# A minibinder against APOBEC-3H, change by change

The surface that this binder covered on APOBEC-3H, a DNA dC-to-dU editing enzyme from Laurasiatheria, was a patch of loops and helices rich in aromatic and basic side chains. All structures and outcomes here were computed, and none was measured.

Target sequence: MNPLQEVIFCRQFGNQHRVPKPYYRRKTYLCYQLKLPEGTLIHKDCLRNKKKRHAEMCFIDKIKALTRDTSQRFEIICYITWSPCPFCAEELVAFVKDNPHLSLRIFASRLYVHWRWKYQQGLRHLHASGIPVAVMSLPEFEDCWRNFVDHQDRSFQPWPNLDQYSKSIKRRLGKILTPLNDLRNDFRNLKLE

Starting binder, 63 residues: MTNEEFRKLDVYERYEYAKKHGYDANTDFRKFGLSEDDAGDLHRFIRMMVEENDSLKDVDYRK

Modelled complex:
């Protein structure tokens, strides 16, 4: 397992809405734990997107190799810096559908392009397919710090307003996933004469 | 600003232009040459910015 340096973790998993230029959050990091149902940790790793391949796709490749025994149930927890784009959402749904011995939960630090309808639909499809998608809060950041960061036994020090940002992002995700936000396009329903 | 110029803006720049010129989320931005999907995306973006009290300075949405 390739642990993250502290500065990389804070930069990439930082949940403030915007960063000053240069925009250092353009990469996607994905940290995952593969466990047995009773909680035994089998494997953990941190992945980053490649130039032509999103981190979620690299994740699928890795999990396929680790979970070939279809008679064994596996539980996977993902911490990801950006929520999946529409293509990766569809691929994750297909992957879990084709591998019913796996259960997958996704915690995102930030919601990627969440104002675009197609991106919202991708998140809705993950949710409807039984793949929990949630926003990281302090417990998830602490768990990610403990398991994936080269912390040298130092405890996690939350960045300013971490909880406030998490609550804001959770509200946004809640609106996306609720039946009231299931309308195709509010703009299309506003007929201005 | 021309429709071609407006189409080249990113969503945050479009929002700032709309705010400066008194447009709001209910404006039919197809009049600026946007596709229906892009106009809907801008509508949702403007509503989000108003709801969050214009708390976002720049959008960091690249992956």
């Amino acid at each position: 397992m390739n642990p993250l340096q502290e500065v990389i973790f804070c930069r990439q998993f930082g949940n403030q809405h915007r960063v000053p230029k240069p925009y250092y959050r353009r990469k996607t990091y994905l940290c995952y734990q593969l466990k047995l149902p009773e909680g035994t940790l089998i494997h953990k790793d941190c992945l980053r997107n490649k130039k032509k391949r999103h981190a979620e796709m690299c994740f699928i490749d890795k999990i396929k190799a680790l979970t070939r025994d279809t008679s064994q149930r596996f539980e996977i927890i993902c911490y990801i810096t950006w929520s999946p784009c529409p293509f990766c959402a569809e691929e994750l749904v297909a992957f879990v559908k084709d591998n019913p011995h796996l259960s997958l939960r996704i915690f995102a630090s930030r919601l990627y392009v969440h104002w675009r309808w197609k991106y919202q639909q991708g998140l809705r499809h993950l949710h409807a397919s039984g793949i929990p998608v949630a926003v990281m809060s302090l417990p998830e950041f602490e768990d990610c710090w403990r398991n994936f960061v080269d912390h040298q036994d130092r405890s996690f020090q939350p960045w300013p307003n971490l909880d406030q940002y998490s609550k804001s992002i959770k509200r946004r995700l809640g609106k996306i996933l609720t039946p009231l936000n299931d309308l195709r396009n509010d703009f299309r329903n506003l007929k201005l004469e | 600003m021309t429709n071609e110029e407006f189409r080249k803006l990113d969503v945050y720049e479009r929002y700032e232009y709309a705010k400066k010129h008194g447009y709001d989320a209910n404006t039919d931005f197809r009049k600026f040459g946007l596709s229906e999907d892009d106009a809907g995306d801008l509508h949702r973006f403007i509503r989000m910015m108003v709801e969050e009290n214009d708390s976002l300075k720049d959008v960091d949405y690249r992956k």

## Trial 1: M48L+D58P

Binder M48 sat in helix 3 and D58 in a loop; their contacts were unknown because the starting design could not be placed reliably on the target. M48L+D58P gave a looser predicted binder than the start. Its placement was also uncertain, so no contact explained the loss, and the start remained the running best.

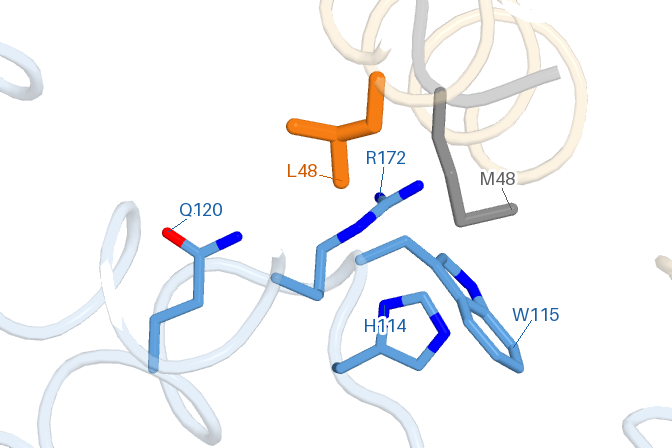
M48L with target H114, W115, Q120 and R172, the old side chain in gray, the new in orange and target residues in blue. Dashes in these pictures mark polar contacts in a single prediction; a bond that most other predictions lack is treated as absent in the text.

## Trial 2: D54L+R62P

Both changes fell on binder loop residues with no assignable partners. Relative to the running best, D54L+R62P made a better predicted binder and was kept. The complex now had a defined arrangement, with L54 against target H17 and P62 against target W82 and Y112. Nonpolar side chains probably suited these rings, although neither change was tested alone.

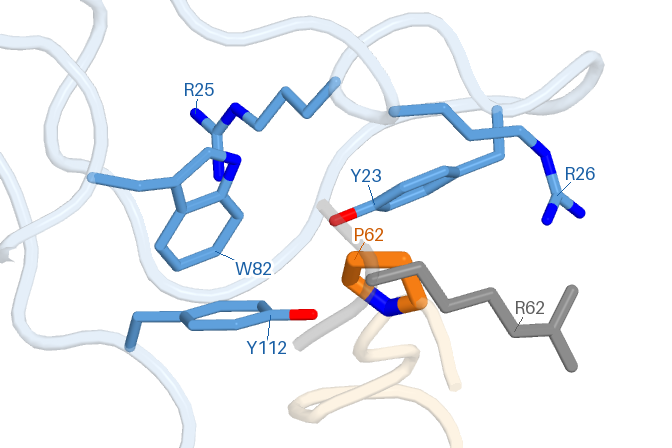
R62P with target Y23, R25, R26, W82 and Y112.

## Trial 3: D28P+L54S

In the binder's loops, D28 lay against target F187 and L54 against target H17. With D28P+L54S, predicted affinity fell far below the running best, and the binder lost its defined placement. Proline may have distorted its loop, or serine may have been too small and polar to replace leucine.

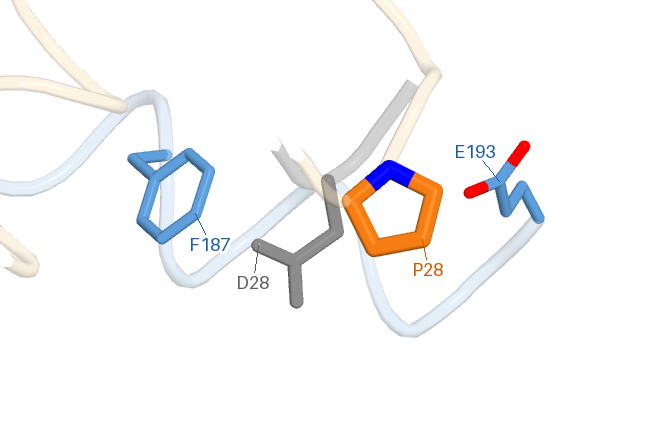
D28P, superposed on the earlier design's pose, with target F187 and E193.

## Trial 4: D41E+E52N

On binder helix 3, D41 touched target W115 and R116 and hydrogen-bonded to the backbone of W117, while binder E52 formed a salt bridge with target R172. Modelled binding went down sharply with D41E+E52N. No reliable complex remained. The longer glutamate may have spoiled the hydrogen bond, and asparagine lacked the charge for the bridge.

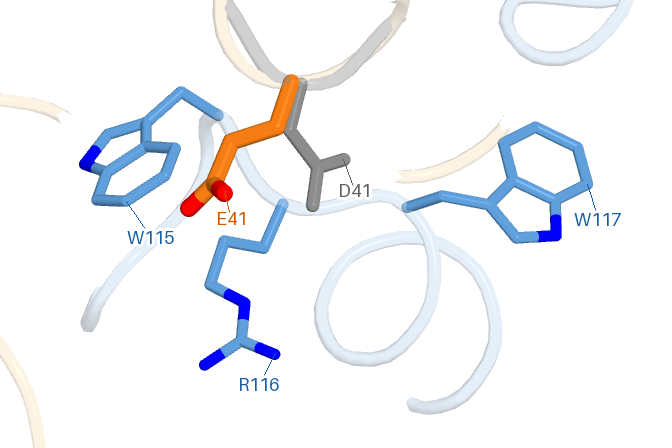
D41E, superposed on the earlier design's pose, with target W115, R116 and W117.

## Trial 5: E52G

This change altered only binder E52, the partner of target R172. E52G gave a looser predicted binder than the running best, with no dependable placement. Both neutral replacements had now appeared in poorer variants, suggesting that the charge mattered, though glycine could also have destabilized the helix.

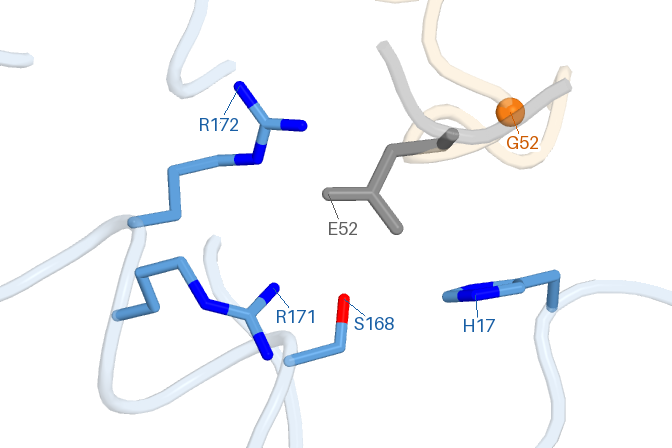
E52G, superposed on the earlier design's pose, with target H17, S168, R171 and R172.

## Trial 6: D37E+M48I

On binder helix 3, D37 paired with target R184, and M48 rested on target H114 and W115. D37E+M48I made a better predicted binder and became the running best. E37 paired with target K118 instead, and I48 added target R172 to the old contacts. Elsewhere, binder Y12 met target W115, and binder E51 and D60 formed salt bridges with target R172 and R25, respectively. Better charge pairing may have explained the gain.

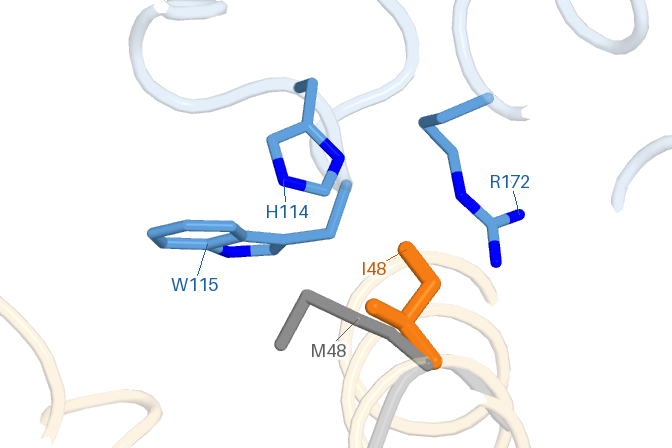
M48I with target H114, W115 and R172.

## Trial 7: D60F+K63R

In the binder's tail, D60 contacted target W82 and paired with target R25. Binder K63 hydrogen-bonded through its backbone to target Y112 but lay near the positive charge of target R26. With D60F+K63R, predicted affinity roughly matched the running best, which was retained. R63 gained a hydrogen bond to target T28 and a salt bridge with target E56, whereas F60 had no lasting partner and binder Y12 left target W115. Gains and losses may have cancelled.

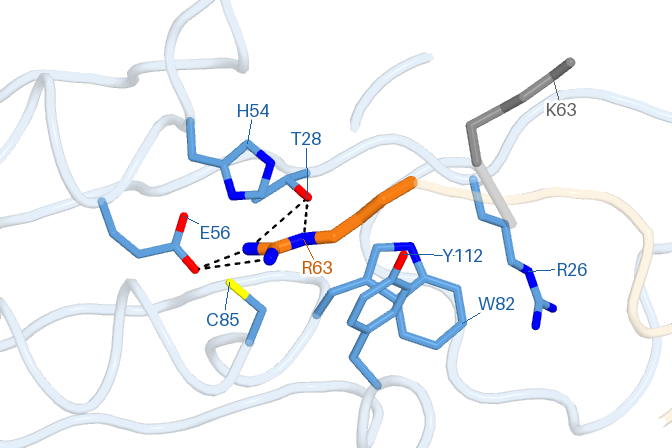
K63R, with the old binder superposed on the new pose, near target R26, T28, E56 and Y112.

## Trial 8: D58G

Binder loop residue D58 only grazed target H17 and R18. Computed binding went down with G58 in its place. The glycine made a main-chain hydrogen bond with target V19, but the binder shifted and its Y61 lost target Y23. Added flexibility, or the loss of an acid near a basic loop, may have been the cost.

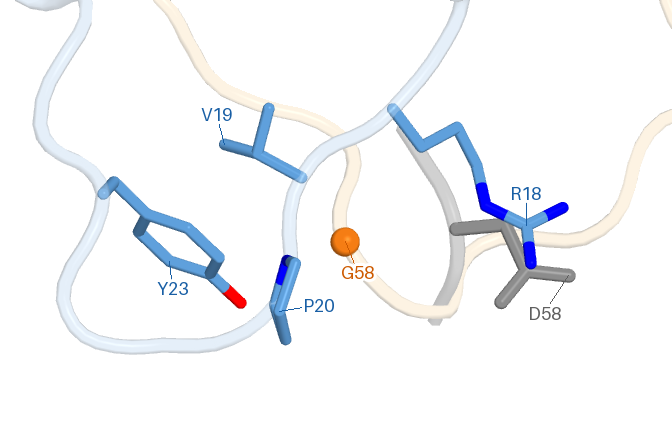
D58G with target R18, V19, P20 and Y23.

## Trial 9: N26V+H43I

Binder N26, in a loop, brushed target L190 and E193; binder H43, in helix 3, brushed target D186 and L190. N26V+H43I was predicted to bind more loosely than the running best. I43 settled against target D186, F187 and L190, and binder I46 also reached L190, but V26 held no contact. Binder R30 and Y61 lost target F187 and Y23, respectively, which perhaps outweighed the new packing.

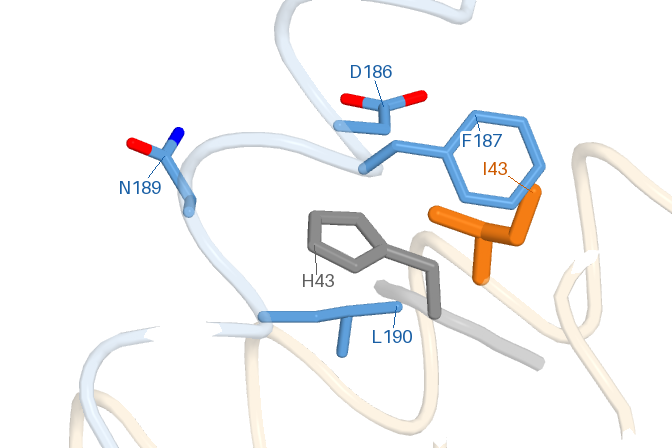
H43I with target D186, F187, N189 and L190.

## Trial 10: R30A+E37Q

Binder loop residue R30 leaned on target F187, and E37 paired with target K118. Relative to the running best, R30A+E37Q made a poorer predicted binder. A30 lost contact, Q37 only skimmed target K118, and the binder moved, with its P62 meeting target W82. Either the lost packing or the lost charge could have been responsible.

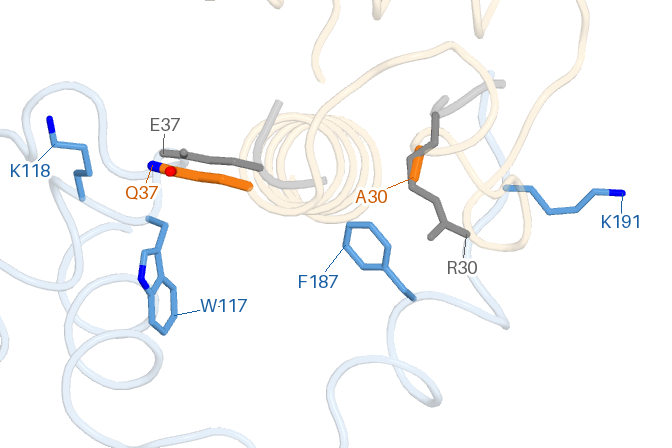
R30A+E37Q with target W117, K118, F187 and K191.

## Trial 11: R44N+R47L

On binder helix 3, R44 lay against target W115 and W117 and hydrogen-bonded to the W115 backbone; binder R47 had no consistent partner. With R44N+R47L, expected affinity decreased. N44 preserved the interactions with target W115 but lost W117, and L47 scarcely reached target R188. The binder shifted, and its R30 left target F187. Arginine's length may have been needed to span both tryptophans.

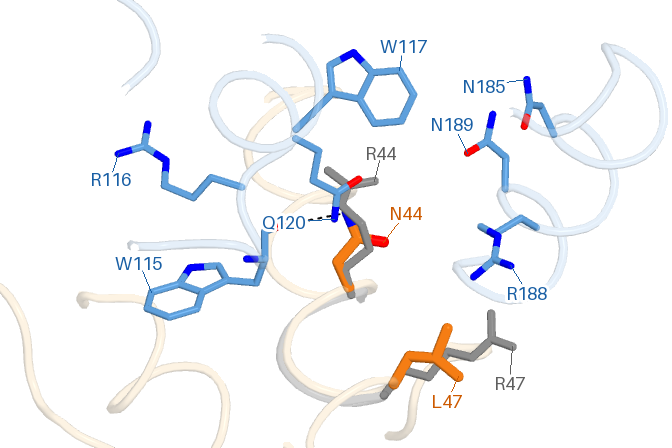
R44N+R47L with target W115, R116, W117 and R188.

## Trial 12: A25M+I48M

Binder loop residue A25 lightly touched target L190, while I48 contacted target H114, W115 and R172. Modelled binding went up with A25M+I48M, which was carried forward. M25 remained peripheral, and the restored M48 kept target H114 and W115. Binder E37, E52 and L54 gained packing with target W117, H17 and R18, respectively, though binder V11 and Y12 left target W115 and the bridge to target K118 broke. These mixed contacts offered no clear explanation.

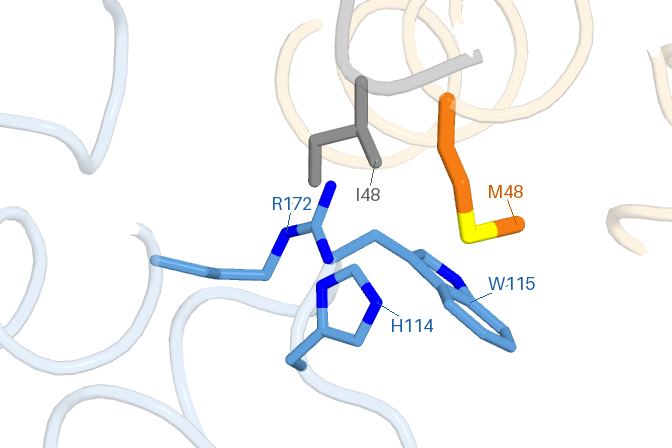
I48M with target H114, W115 and R172.

## Trial 13: H43M

Binder H43 now rested on target L190. H43M gave a tighter predicted binder and became the running best. Methionine reached both target F187 and L190, probably because its flexible, nonpolar chain fitted that hydrophobic patch. Isoleucine had also reached them, but alongside N26V and in another background, so the two could not be ranked directly.

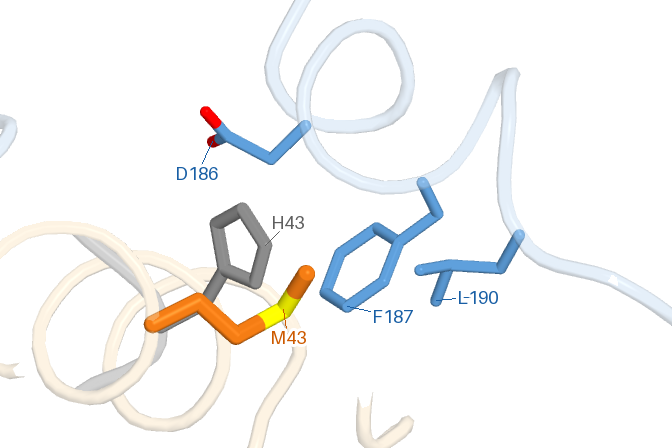
H43M with target D186, F187 and L190.

## Trial 14: D60L+Y61V

Binder D60 touched target Y23 and paired with target R26, while Y61 nestled against target W82, V113 and W115. D60L+Y61V made a roughly equivalent predicted binder and was not kept. L60 lost contact, V61 only grazed target R26 and Y112, and other interactions disappeared, including binder D41's bridge to target R116. The contacts did not explain this tolerance.

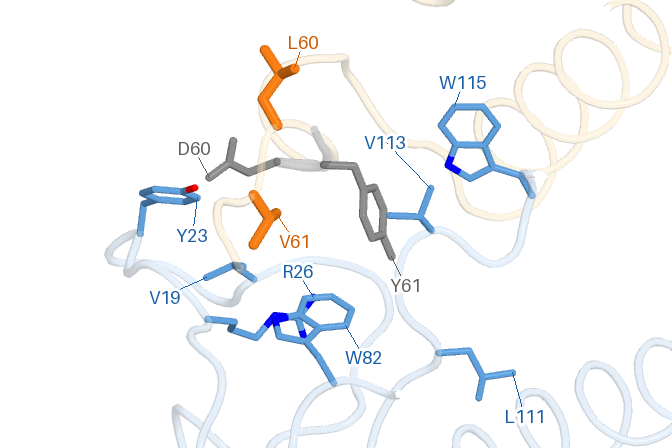
D60L+Y61V with target Y23, R26, W82, V113 and W115.

## Trial 15: V59L+P62Y

In the binder's tail, V59 skimmed target V19 and Y23, and P62 lay against target Y112 and V113. With V59L+P62Y, predicted affinity increased over the running best, and both changes were kept. L59 only brushed target V19, and Y62 had no stable partner. Binder D28 gained target F187 and binder D60 gained target V19 and W82, while tail contacts with target Y23 and V113 were lost. The benefit may therefore have been indirect.

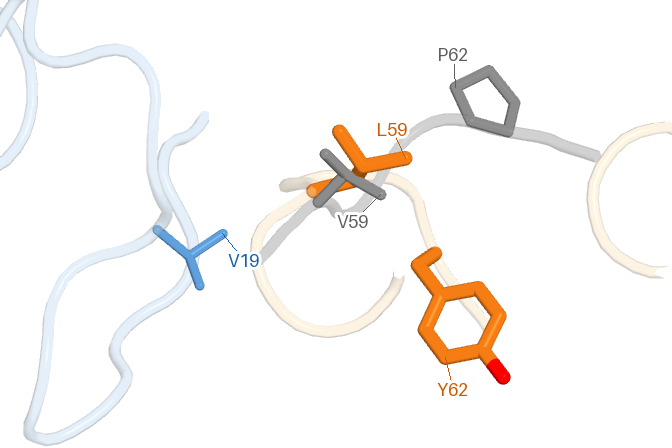
V59L+P62Y, with the old binder superposed on the new pose, near target V19.

## D54L+R62Y+D37E+A25M+H43M+V59L

The design from trial 15 was the overall best, with a confidently modelled interface and far better predicted binding than the start.

Final sequence: MTNEEFRKLDVYERYEYAKKHGYDMNTDFRKFGLSEEDAGDLMRFIRMMVEENLSLKDLDYYK

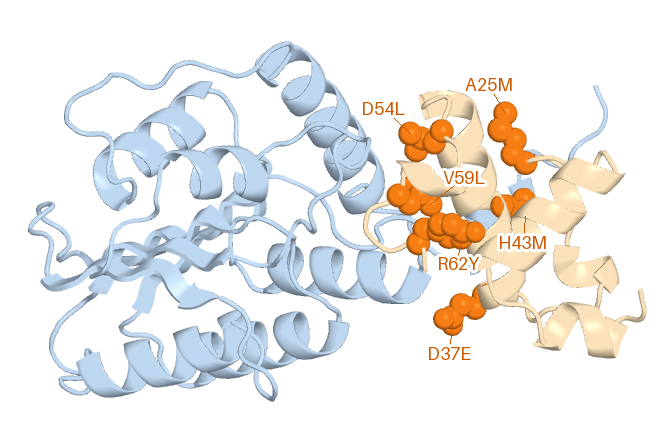
The final complex, with the target pale blue, the binder pale orange and side chains differing from the start as orange spheres.

The predictions favored an interface built on binder helix 3. Target H114 through W117 were met by a short acid at binder position 41, a long arginine at 44 and nonpolar side chains at 45 and 48. Acids at binder positions 37, 52 and 58 suited target K118, R172 and R18, respectively. Methionine at binder 43, against target F187 and L190, was the only gain traced to a single change; leucine at 54, beside target H17 and R18, had support only from paired changes.

Binder positions 60 to 63 tolerated varied side chains. The predictions argued against glycine at 52 or 58 and, less certainly because the changes came in pairs, against proline at 28 or 58, lengthening D41, neutralizing E37, or shortening R30, R44 or L54 on the binder.